User: What surface does this antibody Fv cover on its target, a DUF6303 family protein from an unclassified Streptomyces?

Target sequence: MSGTIRAQLADCGGWHLYVVLPDTGGVWPQLVWPAGASAPTLAERDEALAALGYEIVPGAAWQWCETSDTPDDPSATVWLYASVTVRLVAGVAP

Starting design: VH: EVQLVESGGGLVQPGGSLRLSCAASGFTFSDYAMVWVRQAPGKGLEWVAFITYDGSNKYYADTMKGRFTISRDNSKNTLYLQMNSLRAEDTAVYYCTRYPAGPTYDEVWGQGTLVTVSS VL: DIQMTQSPSSLSASVGDRVTITCSASSSVSLVYWYQQKPGKSPKPWIYRTSNLQSGVPSRFSGSGSGTDFTLTISSLQPEDFATYYCQHRYSVRWTFGQGTKVEIK

Expert: It covers a helix that runs from acidic E44 and E47 to nonpolar A50, A51 and L52, along with a patch around W33 and a loop around V89 to V92. Target residues have no prefix, while H: and L: mark the antibody's heavy and light chains, each numbered sequentially. Every structure here, and every gain, loss or tie, is computed rather than measured.

User: What does L:S92→G, in CDR-L3, do in the first round?

Expert: It ranks far lower than the parent, meaning the best design so far, which here is the starting one. The serine only grazes A50, Y54, E55 and V89, and the glycine variant cannot be placed reliably on the target. Such faint contacts don't explain the drop, though glycine may make the loop too flexible. Serine stays.

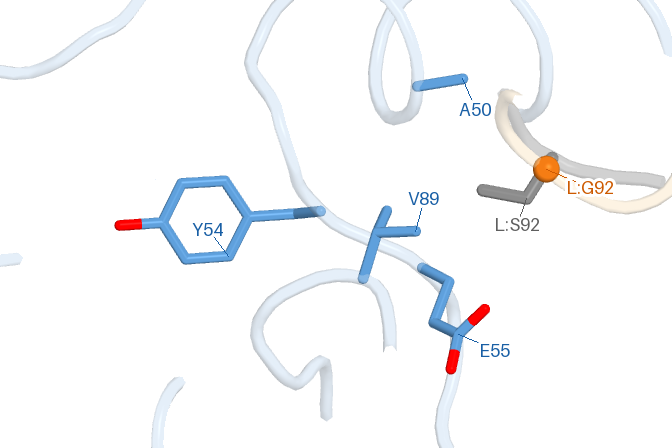
L:S92→G is shown with the old side chain in gray, the new residue in orange, and target residues A50, Y54, E55 and V89 in blue. Dashes in these pictures mark polar contacts in a single prediction; a bond that most other predictions lack is treated as absent in the text.

User: What about H:Y53→L, in CDR-H2?

Expert: Predicted binding is stronger. Tyrosine rests against L52, whereas leucine lies against both A51 and L52, and its backbone hydrogen-bonds to that of A51. Neighboring H:T52 also gains contact with both residues. The smaller side chain seems to let the loop settle onto the end of the helix. This design becomes the parent.

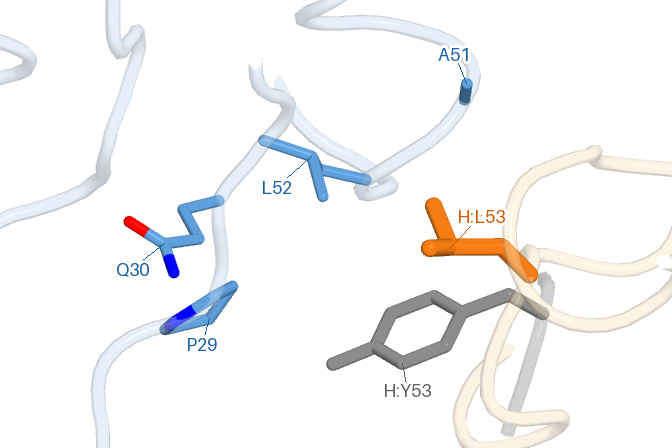
H:Y53→L is shown with target residues P29, Q30, A51 and L52.

User: How does L:S92→T fare?

Expert: It ranks about level with the parent. Threonine's extra methyl group adds a little bulk, and the residue leans on E55 where serine only brushes the surface. That closer contact brings no evident benefit, so the substitution is not kept.

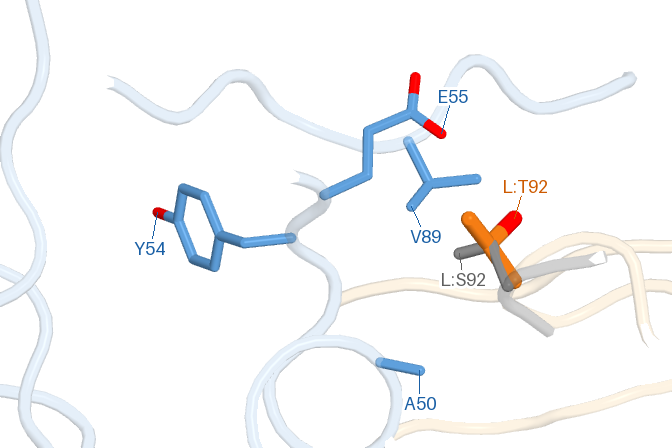
L:S92→T is shown with target residues A50, Y54, E55 and V89.

User: And H:L53→V?

Expert: Predicted binding is essentially unchanged. The shorter valine gives up leucine's contact with L52 but still sits against A51 and keeps the backbone hydrogen bond. This suggests that seating the backbone matters more than reaching L52. The parent keeps leucine.

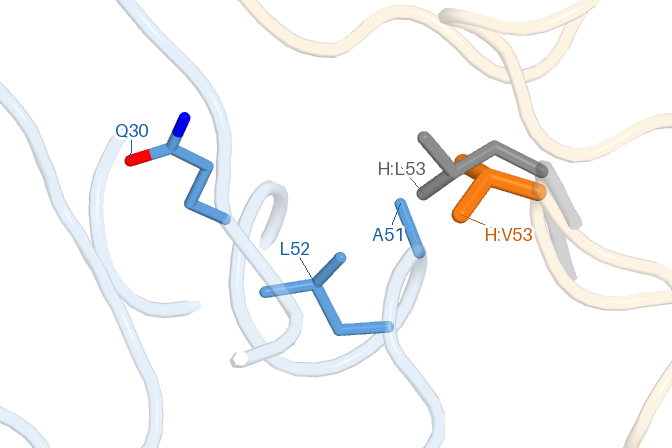
H:L53→V is shown with target residues Q30, A51 and L52.

User: Further along CDR-H2, what happens with H:N57→Y?

Expert: This substitution is expected to enhance affinity. Asparagine hardly reaches L52, L88 and V92, while tyrosine lies against L88 and V92 and hydrogen-bonds to Y54. Its ring probably bridges a gap to those nonpolar side chains while still offering a polar tip. H:Y57 joins H:L53 in the parent.

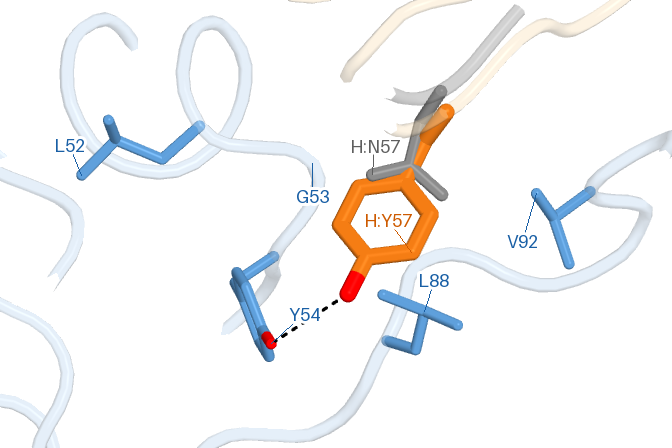
H:N57→Y is shown with target residues L52, G53, Y54, L88 and V92.

User: What does H:Y59→V do, close by?

Expert: It comes out behind in the prediction. Tyrosine stretches along V89, G91 and V92 and hydrogen-bonds to the backbone of G53 and V89. Valine, short and without a hydroxyl, merely skims V89, A90 and G91. A new contact between H:F50 and A51 apparently doesn't compensate, and tyrosine stays.

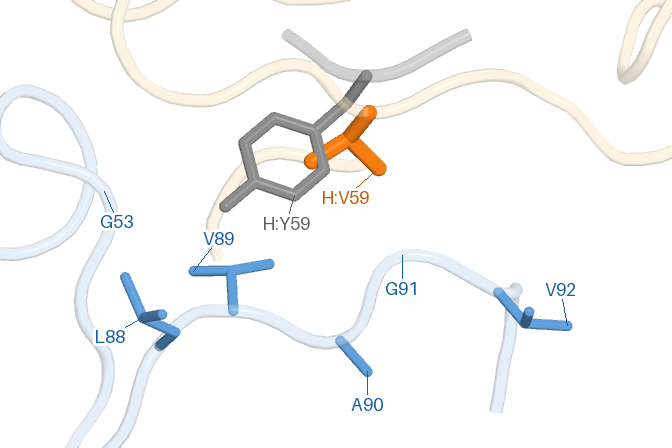
H:Y59→V is shown with target residues G53 and L88 through V92.

User: How about H:A33→Y, in CDR-H1?

Expert: It ranks far lower. Alanine sits directly against A51, and with tyrosine the prediction finds no dependable binding arrangement, so there are no new contacts to interpret. The likely cause is that a spot where alanine meets alanine has no room for a ring. The parent is unchanged.

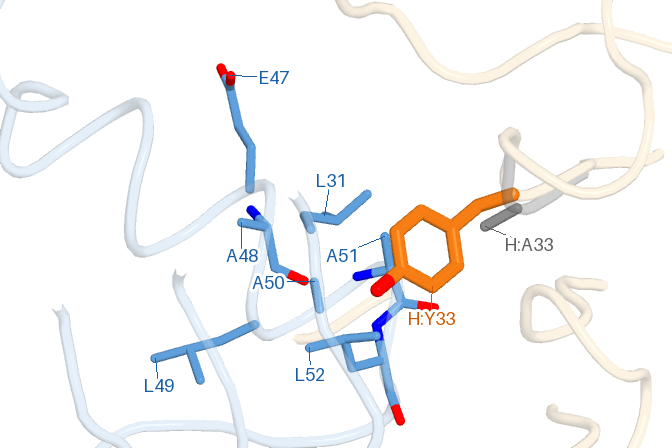
H:A33→Y is laid onto the parent's pose, with target residues L31 and E47 through L52.

User: What is the result of the round with H:L53→F?

Expert: Predicted binding is much weaker. Phenylalanine touches L52 but loses both the packing and the backbone hydrogen bond with A51, although H:A101 picks up a contact with E47. The starting tyrosine shows the same pattern at H:53, which suggests that an aromatic ring holds this backbone away from the helix. Leucine remains.

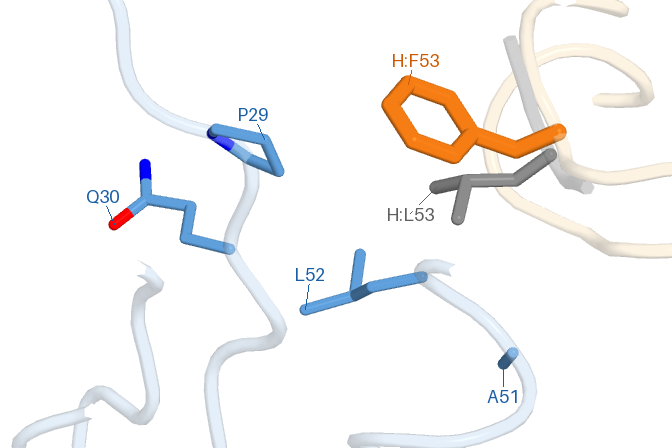
H:L53→F is shown with target residues P29, Q30, A51 and L52.

User: And H:A33→V?

Expert: It is expected to reduce affinity sharply. Valine meets A51 just as alanine does, but H:Y99 in CDR-H3 loses its contacts with A50 and A51. Even this modest added bulk appears to push the helix off a neighboring part of the antibody, so alanine is retained.

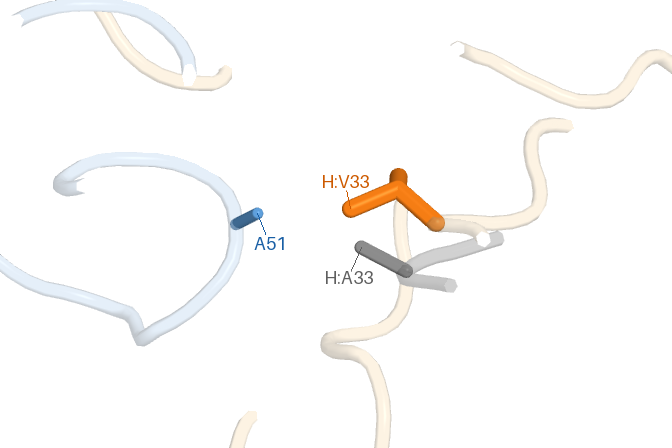
H:A33→V is shown with target residue A51.

User: Where does H:L53→T land?

Expert: It comes out roughly even in the prediction. Like valine, threonine loses L52 but preserves the packing and backbone hydrogen bond with A51. H:A101 also gains contact with E47. The position seems to accept a hydroxyl as long as the side chain is compact. Leucine is still carried forward.

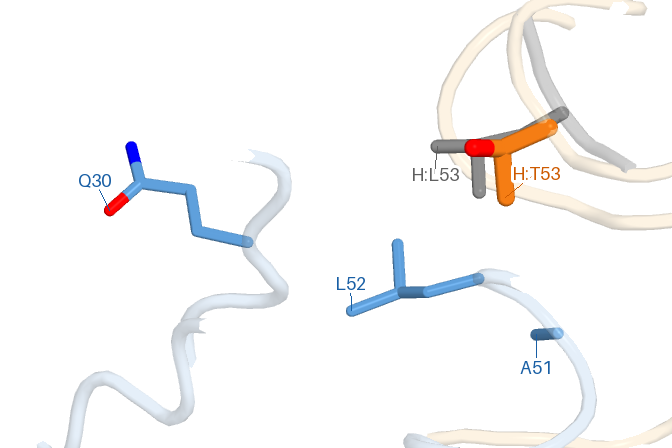
H:L53→T is shown with target residues Q30, A51 and L52.

User: What about H:Y59→N?

Expert: It falls far behind in the prediction. Asparagine hydrogen-bonds to the backbone of A90, but tyrosine's packing along the loop and its bonds to G53 and V89 disappear. Elsewhere, H:Y99 loses A51 and L:S92 gains a hydrogen bond to E55. New polar contacts seem a poor replacement for the ring, and the parent keeps tyrosine.

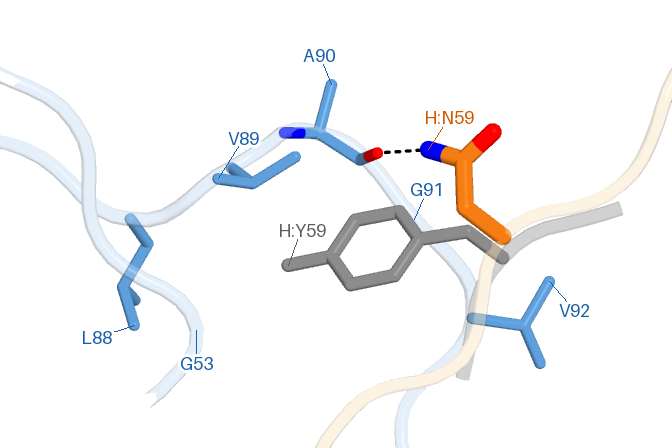
H:Y59→N is shown with target residues G53 and L88 through V92.

User: In CDR-L2, what does L:R49→Q do?

Expert: Predicted binding is far weaker. Arginine forms salt bridges with E44 and E47. Glutamine hydrogen-bonds to E47 and rests against A43, but it is neutral. Losing the positive charge opposite this acidic stretch is the most plausible explanation. Arginine stays.

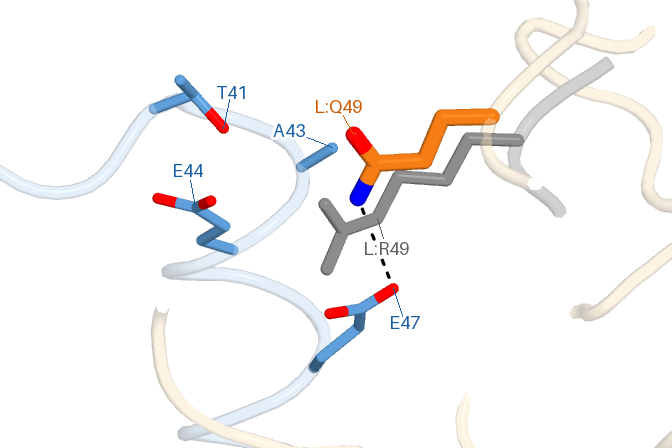
L:R49→Q is shown with target residues T41, A43, E44 and E47.

User: How does H:A101→N, in CDR-H3, compare?

Expert: It ranks higher. Alanine scarcely reaches L31, whereas asparagine fits against both L31 and A51. No hydrogen bond to the target appears for the amide, so the gain probably comes from filling space. H:N101 enters the parent alongside H:L53 and H:Y57.

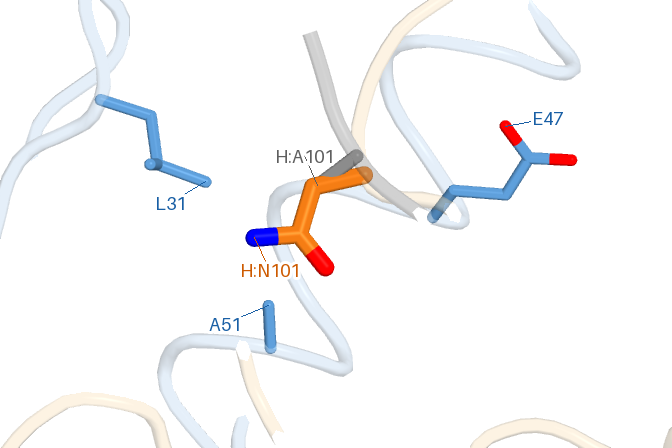
H:A101→N is shown with target residues L31, E47 and A51.

User: What does L:S92→G do on this parent?

Expert: It ranks lower. This time the complex can be modelled, and serine's light contacts with A50, Y54, E55 and V89 shrink to a faint one with A50. The penalty is smaller than in the first round. Since threonine is tolerated, having a side chain here may help the loop hold its shape. Serine is kept.

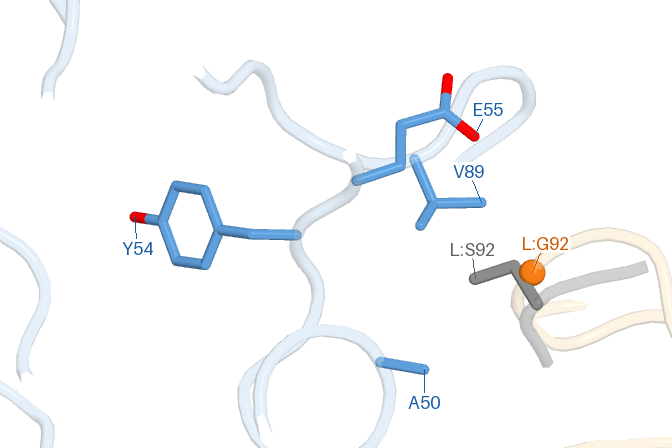
L:S92→G is shown with target residues A50, Y54, E55 and V89.

User: And H:P103→H, in CDR-H3?

Expert: This substitution is expected to reduce affinity. Proline rests on W33. Histidine keeps that contact and adds P34, and the backbone of H:G102 gains a hydrogen bond to W33, but H:N101 loses A51. The contacts alone don't settle why it falls behind, though proline's rigidity may help position the loop. Proline stays.

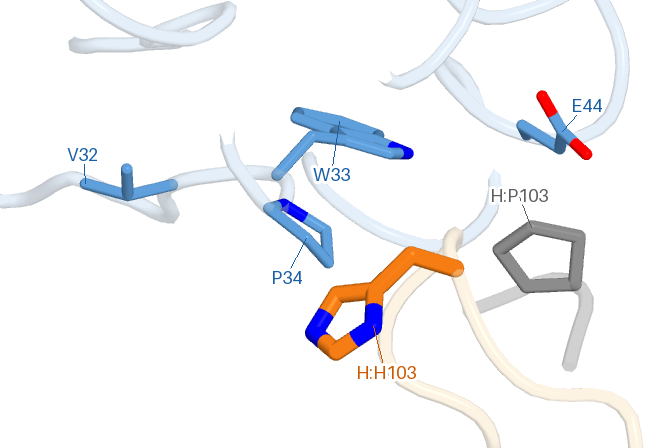
H:P103→H is shown with target residues V32, W33, P34 and E44.

User: Which design is best overall?

Expert: The one carrying H:Y53→L, H:N57→Y and H:A101→N. It ranks far higher than the start, and its interface is predicted with confidence.

Final design: VH: EVQLVESGGGLVQPGGSLRLSCAASGFTFSDYAMVWVRQAPGKGLEWVAFITLDGSYKYYADTMKGRFTISRDNSKNTLYLQMNSLRAEDTAVYYCTRYPNGPTYDEVWGQGTLVTVSS VL: DIQMTQSPSSLSASVGDRVTITCSASSSVSLVYWYQQKPGKSPKPWIYRTSNLQSGVPSRFSGSGSGTDFTLTISSLQPEDFATYYCQHRYSVRWTFGQGTKVEIK

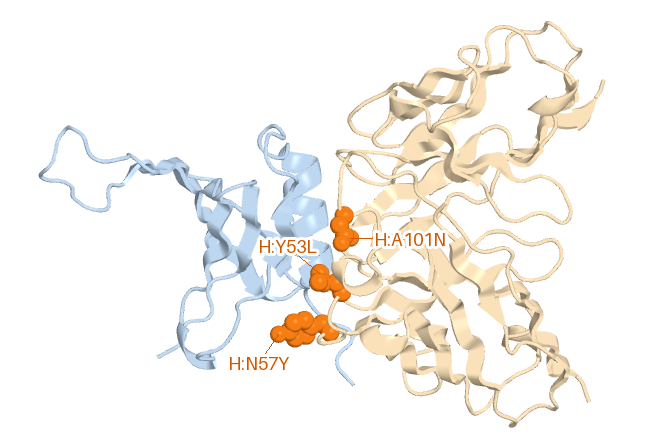
The whole final complex is shown with the target in pale blue, the binder in pale orange, and the side chains that differ from the start as orange spheres.

User: So what does this target want from a binder?

Expert: The predictions favor a close fit around A51. That means a tiny alanine at H:33, asparagine at H:101 reaching L31 and A51, and a nonaromatic residue at H:53 that permits the backbone hydrogen bond, with leucine, valine and threonine about equal. At the acidic end of the helix they favor the positive charge of L:R49 facing E44 and E47, while L:Y33 and H:Y99 also engage E47.

Along L88 to V92 they favor tyrosines at H:57 and H:59. The final model shows both packing against the target without the hydrogen bonds seen in earlier rounds, so the ring contacts are the more consistent feature. Proline at H:103, against W33, and serine or threonine at L:92 complete the picture.

The predictions argue against extra bulk at H:33, aromatic rings at H:53, short side chains at H:59, loss of the charge at L:49, glycine at L:92 and histidine at H:103.